Swaps in a minibinder against an organic solvent tolerance-like protein

The target is the organic solvent tolerance-like N-terminal domain-containing protein from Alphaproteobacteria.

Target sequence: MKSAPLIAALLFTASATPLLAQTSALKGLDTSAPIDVDASRIEILDADNQAVFSGAVVIRQGQMTLNADTVRVLYTRSAGNDLAMKRLDARGNVKMVSPSERATANTGIYDVNAKIITMVGNVALDRGGNRLKGERLVLNLVTGQTSFDGRGGGTAATPGTTPGRVSGRFIVPPRATKTQ

Starting binder sequence: SDVIRFRFQVPDTLFEVERIDGRLKLIIELNSYGPHVEPDELPPEIARETYRILRRFAPIVRPLVRMIPGNTSVRAANRNLDRLVARLERAVGV

Predicted structure:
């Protein structure tokens, strides 16, 4: 292995380690599907095209459930007086649930048009029995890929799990870490 | 300045209607009770203006949620808003 430095660069492709091995169960979520909202309080500001839901908010779309203390919905009015939701800003005890995964954070943003969910602050993701923690999570609903806001060359700080990168990829420990 | 701020109780839903400095706000509190007025206690000009304001919000509230029958408090808000609008409509003689 005389070219170990060059092989290390090739073997260490950023695309090979930074992302979770599994795609999100929310891949291909129909963002035009109906959105159900449950809350104890609704505040509508006519001039601003926004509504604020509060009091143990639950939002459902397809197989996605979003819980938060407060959710601000930004919408547009389209022809025929229909409303189109553009963005949901969730704050306080944010939890996103799908059939095979759960994520929690301090805040979250669902950009409906871009089909991206961003979660920020004390982020924890449980997907397929694998758990990852970080400060920022970005979920692409088109590709199902999840990335974390971390240093690309950083090592996971959780002992007894896979020594890996915090970049939105979940690394399953090999048998050699069975002492967990 | 013209200020409208009234609360209405419609079964277990408390509505607050506001017009402050030309800005309209509707607040809906579900499973909530509080100080309120009845629609027929309002002076006629105030009841008519309140009715007009609520008619403006009804088409905003309805499309914010799915209309499929279910156990969601937001769907109850739509039904109770329609009840309040009807009570105000009767109070103004429309």
């Amino acid at each position: 292995m005389k070219s170990a430095p060059l092989i290390a660069a090739l073997l260490f492709t950023a695309s090979a380690t930074p992302l979770l091995a599994q795609t999100s169960a929310l891949k291909g979520l129909d963002t035009s599907a109906p959105i159900d909202v449950d809350a104890s309080r609704i505040e509508i500001l006519d001039a601003d095209n926004q509504a604020v839901f509060s009091g143990a908010v639950v939002i459902r779309q397809g197989q996605m459930t979003l819980n938060a203390d407060t959710v601000r919905v930004l919408y547009t009015r389209s022809a025929g007086n229909d409303l189109a939701m553009k963005r949901l800003d969730a704050r306080g005890n944010v939890k996103m649930v799908s059939p095979s995964e759960r994520a929690t954070a301090n805040t979250g943003i669902y950009d409906v048009n871009a089909k991206i969910i961003t979660m920020v602050g004390n982020v924890a993701l449980d997907r397929g029995g694998n758990r990852l923690k970080g400060e920022r999570l970005v979920l692409n609903l088109v590709t199902g890929q999840t990335s974390f806001d971390g240093r690309g060359g950083g090592t996971a700080a959780t002992p007894g799990t896979t020594p890996g990168r915090v970049s939105g990829r979940f690394i399953v420990p090999p048998r050699a870490t069975k002492t967990q | 300045s013209d200020v409208i701020r009234f609360r209405f109780q419609v079964p277990d839903t408390l509505f607050e209607v506001e017009r402050i400095d030309g800005r309209l706000k509707l607040i809906i509190e579900l499973n909530s009770y509080g100080p309120h007025v009845e629609p027929d206690e309002l002076p006629p000009e105030i009841a008519r203006e309140t009715y007009r304001i609520l008619r403006r919000f009804a088409p905003i509230v309805r499309p914010l949620v799915r209309m499929i029958p279910g156990n969601t408090s937001v769907r109850a808000a739509n039904r109770n808003l329609d009840r309040l609008v009807a009570r105000l409509e009767r109070a103004v003689g429309v």

All structures and outcomes here are predictions from a model, and none has been checked by experiment.

1. Is the I28W mutant predicted to be worse at binding the target than the starting binder, our first working design? Result: Yes, it is predicted to be worse. I28, on binder strand 3, shares a backbone hydrogen bond with target I42 and rests against it. Tryptophan keeps both interactions and also reaches target I44, but the binder shifts and its L24 loses a backbone bond to target D46. The large ring probably cannot fit without disturbing the paired backbones. I28 stays.

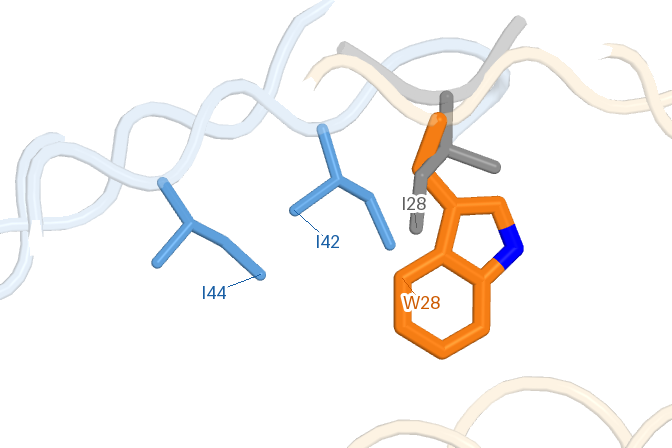
I28W beside target I42 and I44, with the old side chain gray, the new one orange and target residues blue. Dashes in these pictures mark polar contacts in a single prediction; the text counts only contacts that most of the models share.

2. True or false: compared with the working design, V74Y changes predicted binding very little. Result: False; predicted binding deteriorates. V74, on binder helix 2, lies against target D38, whereas tyrosine finds no lasting partner. The binder moves, separating its L24 from target D46 and its P63 from target L83. Tyrosine may be too bulky for this spot, and the swap is dropped.

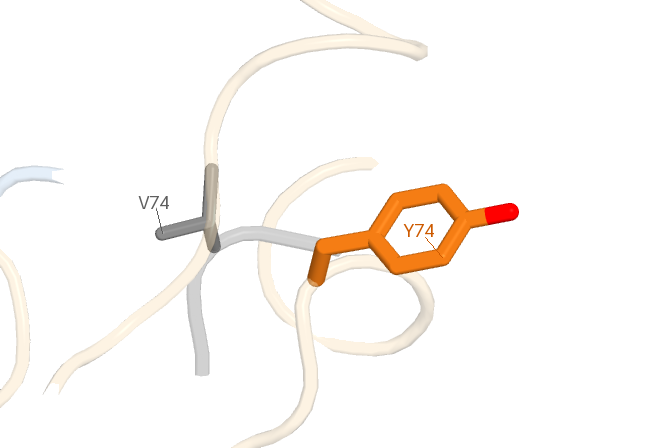
V74Y, with the old binder laid onto the new pose and no target residue near enough to draw.

3. What is the net effect on predicted binding when the working design is altered to give the I27H mutant? Result: A net loss in predicted binding. On binder strand 3, I27 touches target R41 and E43, while histidine keeps only E43. The polar ring may sit awkwardly between these charged side chains, though the contacts do not establish a cause. I27 stays.

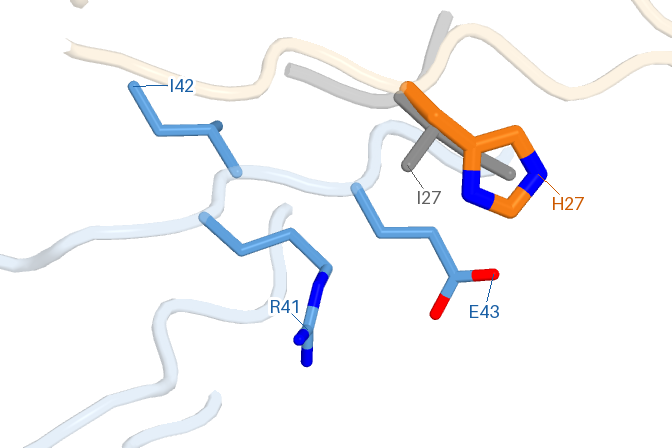
I27H beside target R41, I42 and E43.

4. Is T72V expected to turn the working design into a better or a worse binder? Result: A worse binder, as modelled. Neither residue at this position on binder helix 2 touches the target steadily, so direct contacts do not explain the loss. The pose nevertheless changes, and binder L24 loses its backbone bond to target D46. Since valine resembles threonine in size, the missing hydroxyl may matter to the local structure. T72 stays.

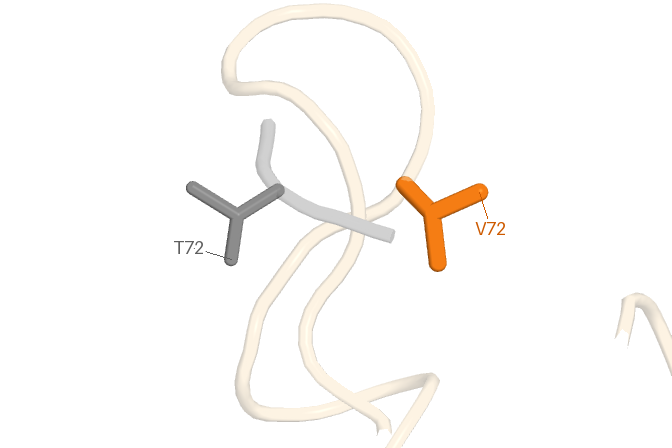
T72V, with the old binder overlaid on the new pose and no target residue in drawing range.

5. Is the I27G mutant predicted to bind worse than the working design? Result: No, it is predicted to be equivalent. Glycine only grazes target R41, I42 and E43, but new salt bridges join binder E16 to target R41 and binder R66 to target D82, perhaps compensating. The isoleucine side chain thus looks dispensable, which suggests that histidine's penalty comes from what it introduces. The working design is unchanged.

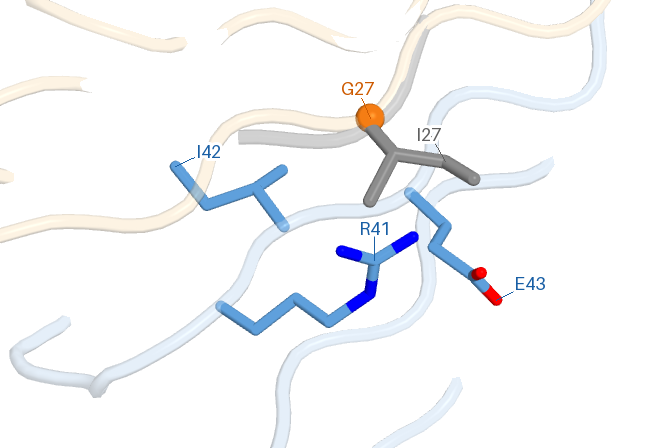
I27G next to target R41, I42 and E43.

6. True or false: compared with the working design, I28T changes predicted binding very little. Result: True. Threonine gives up the packing against target I42 but preserves the backbone bond to it, and the pose holds. Like isoleucine, threonine is uncharged and branches close to the backbone, a shape that suits strands and may be sufficient here. The swap is not carried forward.

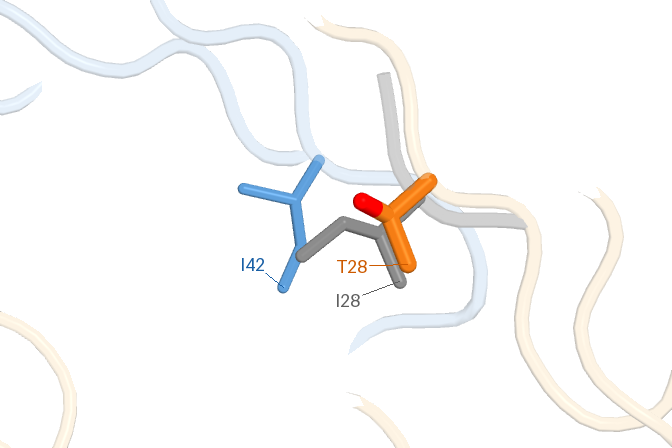
I28T beside target I42.

7. What is the net effect on predicted binding of introducing I28R into the working design? Result: A large net loss in predicted binding. Arginine retains both the backbone bond and the packing with target I42, yet the binder is displaced. Its L24 loses the bond to target D46, and its V61 leaves target I44. A long, charged side chain is probably hard to accommodate beside the target's isoleucines. I28 stays.

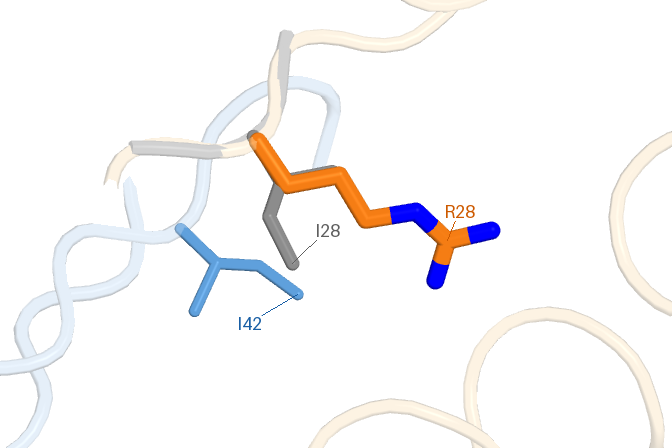
I28R next to target I42.

8. Would you expect I68M to make the working design a better or a worse binder? Result: A better binder, by prediction. I68 sits in a binder loop without a steady target contact, whereas methionine settles against target V37 and F53. Its flexible, unbranched chain plausibly reaches a hydrophobic patch that isoleucine misses. Nearby, binder M67 gains contact with target L83, and binder R66 forms a salt bridge with target D82 and a hydrogen bond to the backbone of target N81. This mutant becomes the working design.

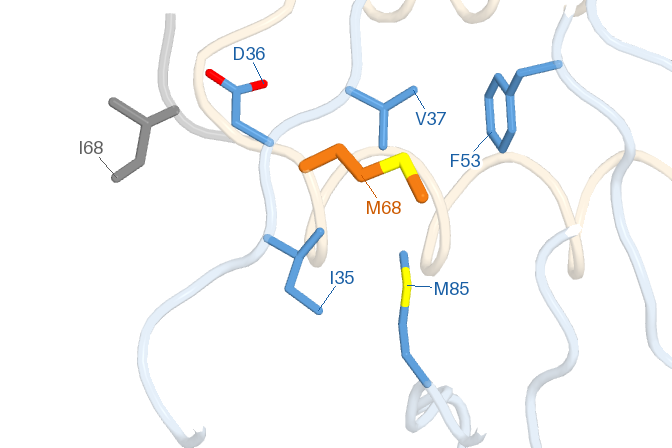
I68M with target I35, D36, V37, F53 and M85, the old binder laid onto the new pose.

9. Is the M67W mutant predicted to bind worse than the working design, which now carries I68M? Result: Yes, it is predicted to be worse. M67, on binder helix 1, nestles against target L83 and M85. Tryptophan instead meets the charged target residues D36, D38 and R60, in a shifted pose lacking the bond between binder L24 and target D46. The hydrophobic patch seems to suit a pliable chain better than a broad, rigid ring. M67 stays.

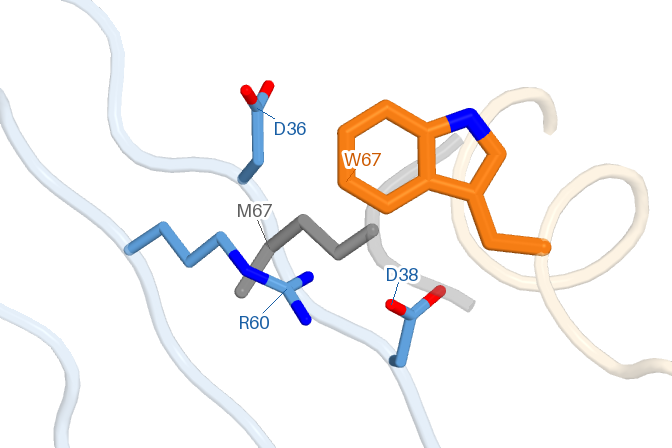
M67W with target D36, D38 and R60, the old binder overlaid on the new pose.

10. True or false: compared with the working design, N71R changes predicted binding very little. Result: False; predicted binding deteriorates sharply. Binder loop residue N71 hydrogen-bonds to the backbone of target V37, while arginine holds no steady contact. The pose changes, and binder F57 and P63 part from target D46 and L83, respectively. Asparagine's short amide probably matches a spacing that arginine overshoots. N71 stays.

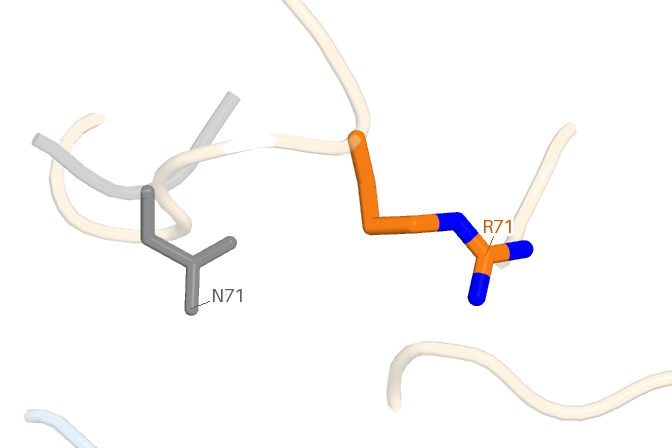
N71R, with the old binder laid onto the new pose and no target residue close enough to show.

11. What is the net effect on predicted binding when the working design receives L30T? Result: Essentially no net effect is predicted. L30, on binder strand 3, lies against target S40 and shares a backbone bond with it. Threonine keeps that bond and trades the packing for a further hydrogen bond to the S40 backbone. The exchange appears roughly even beside this small polar residue, and L30 stays.

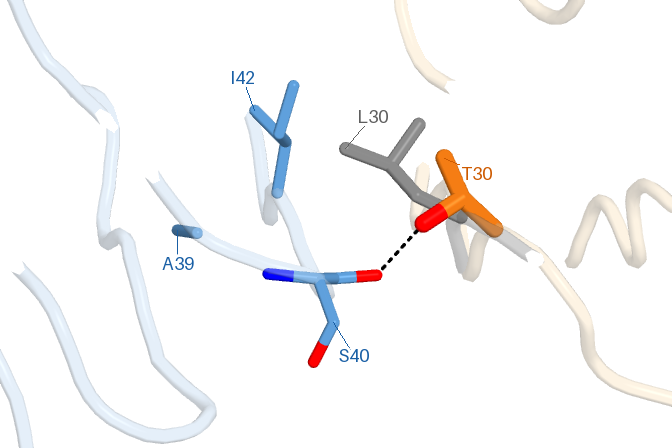
L30T beside target A39, S40 and I42.

12. Is I60W expected to turn the working design into a better or a worse binder? Result: A far worse binder, as modelled. In the working design, I60 on binder helix 1 touches target R77. Tryptophan reaches target V73, Y75, L83 and M85, but the binder shifts, its P63 and L64 both lose target L83, and its L24 loses the bond to target D46. The ring appears to win its contacts at its neighbours' expense. I60 stays.

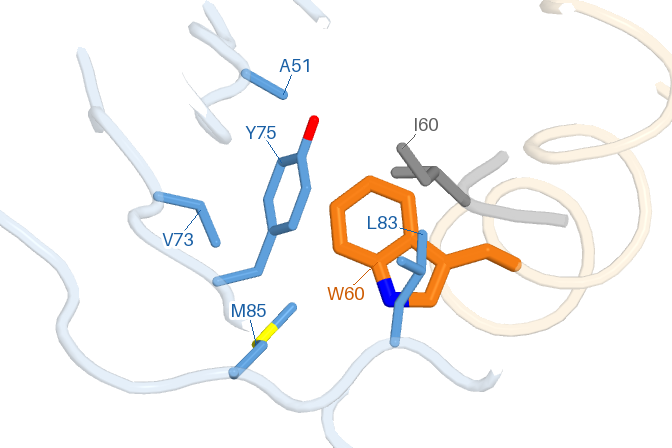
I60W with target A51, V73, Y75, L83 and M85, the old binder superimposed on the new pose.

13. Is the L64G mutant predicted to bind worse than the working design? Result: Yes, it is predicted to be much worse. L64, on binder helix 1, spans target I44 and L83, and glycine holds neither. In the altered pose, binder E49 also approaches the like-charged target D46. Removing leucine probably leaves a gap in the hydrophobic interface, and glycine may loosen the helix too. L64 stays.

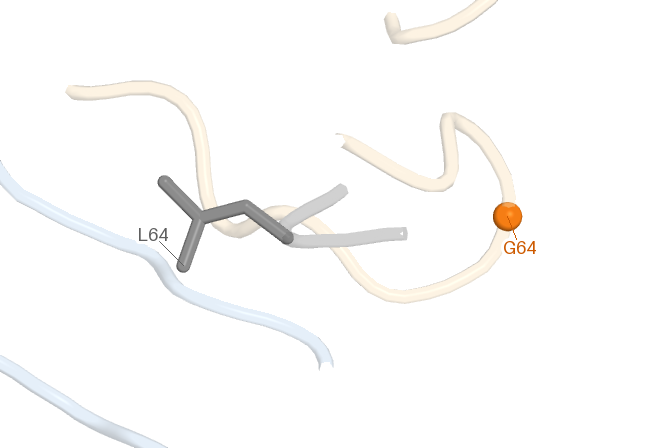
L64G, with the old binder overlaid on the new pose and no target residue near enough to draw.

14. True or false: compared with the working design, I28E changes predicted binding very little. Result: False; predicted binding deteriorates greatly. Glutamate keeps the backbone bond to target I42 and even adds packing there that I28 lacks in this working design. However, the pose shifts and binder R66 loses its hydrogen bond to target N81. With arginine also faring badly and threonine tolerated, the likely problem is placing either charge in nonpolar surroundings. I28 stays.

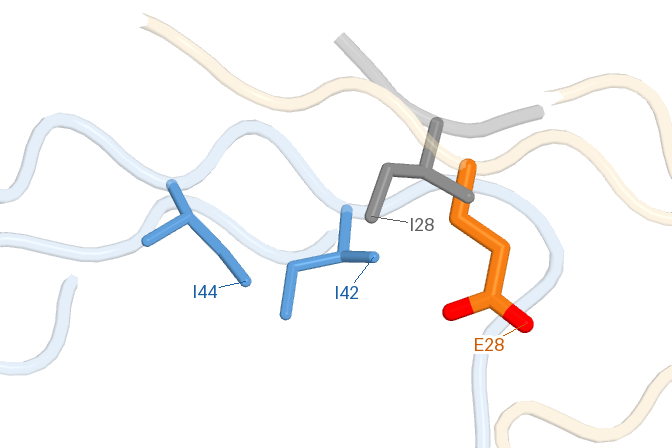
I28E beside target I42 and I44.

15. What is the net effect on predicted binding of adding K25V to the working design? Result: A net loss in predicted binding. K25, on binder strand 3, lies along target E43 and L45 and forms a salt bridge with E43. Valine still touches E43 but has no charge and no longer reaches L45. Either loss could be responsible, since this swap removes length and charge together. K25 stays.

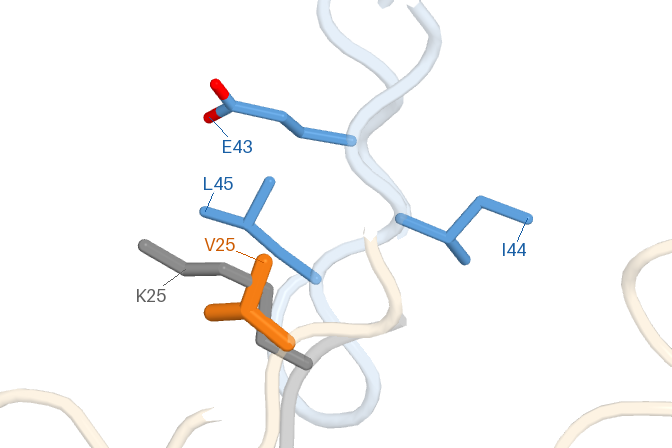
K25V beside target E43, I44 and L45.

16. Would you expect L30S to make the working design a better or a worse binder? Result: Neither; predicted binding stays comparable. Like threonine, serine preserves the backbone pairing with target S40 and replaces leucine's packing with a hydrogen bond to that residue's backbone. Together, the two mutants suggest that this position does not require a large hydrophobic side chain. The swap is not kept.

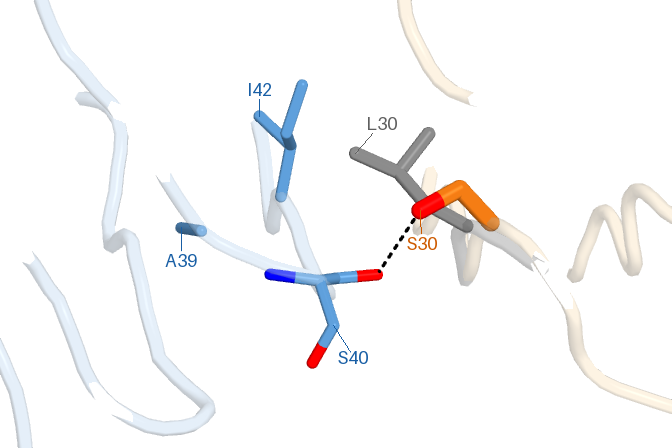
L30S next to target A39, S40 and I42.

17. Is the F57H mutant predicted to bind worse than the working design? Result: Yes, it is predicted to be worse. F57, on binder helix 1, rests on target I44 and D46. Histidine keeps these contacts, reaches target Y75, and hydrogen-bonds to both D46 and Y75. Yet the binder moves, and its P63 and L64 leave target L83. The new polar bonds apparently do not repay the disrupted hydrophobic packing. F57 stays.

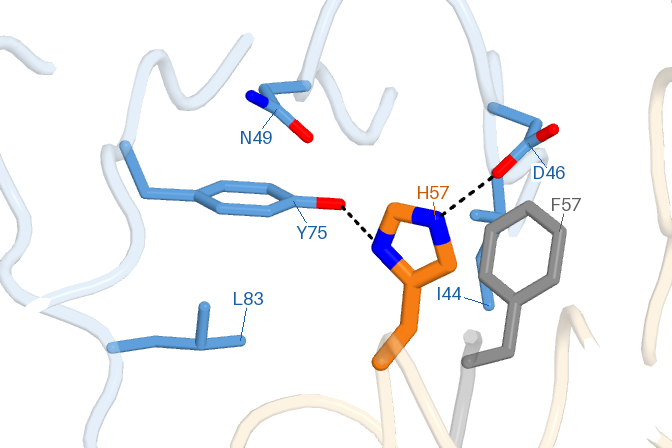
F57H with target I44, D46, N49, Y75 and L83, the old binder laid onto the new pose.

18. True or false: compared with the working design, P59G changes predicted binding very little. Result: False; predicted binding improves. Neither residue at this position in binder helix 1 has a steady target contact, so the effect is presumably indirect. Binder I28, I60 and L64 gain packing against target I42, I44 and Y75, respectively, while binder K25, I27 and L30 lose packing against target E43, R41 and S40. Removing the rigid proline may let the helix settle onto the hydrophobic surface. This mutant becomes the working design.

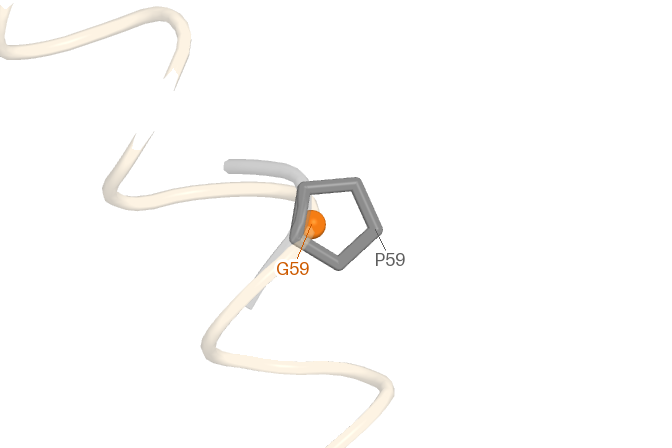
P59G, with no target residue close enough to draw.

The best design overall is I68M+P59G, which has a confidently modelled interface and is predicted to bind far better than the starting binder.

Final sequence: SDVIRFRFQVPDTLFEVERIDGRLKLIIELNSYGPHVEPDELPPEIARETYRILRRFAGIVRPLVRMMPGNTSVRAANRNLDRLVARLERAVGV

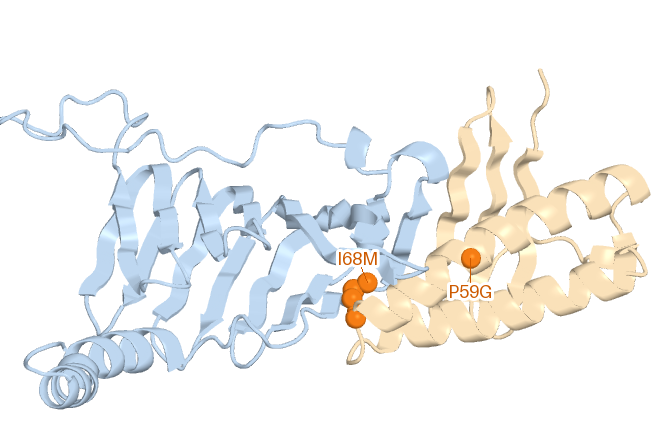
The final complex, with the target pale blue, the binder pale orange and the changes I68M+P59G as orange spheres.

The predictions favor a binder whose strand 3 pairs with the target backbone, joining binder L24, L26, I28 and L30 to target D46, I44, I42 and S40. Along this binder strand, position 25 prefers lysine to valine opposite target E43, and position 28 suits a modest, uncharged side chain such as isoleucine or threonine. Position 30 accepts small polar residues, and position 27 tolerates glycine but not histidine. Binder E29, R56 and R66 form salt bridges with target R41, D46 and D82, though no swap tests them.

The models also favor hydrophobic residues over target I44, Y75, L83 and M85, supplied by binder F57, I60, L64 and M67, with glycine preferred to proline at binder position 59. In the adjoining binder loop, a flexible M68 reaches target V37 and M85, and the short amide of N71 bonds to the target backbone. On binder helix 2, T72 and S73 hydrogen-bond to target D38, and the compact V74 meets target F53.

The predictions argue against charge at binder position 28, bulky rings at 28, 60, 67 or 74, histidine at 57, glycine at 64, arginine at 71 and valine at 72. Every mutant that shifts the pose is predicted to bind worse, usually with loss of the bond between binder L24 and target D46, even when the new side chain gains contacts of its own.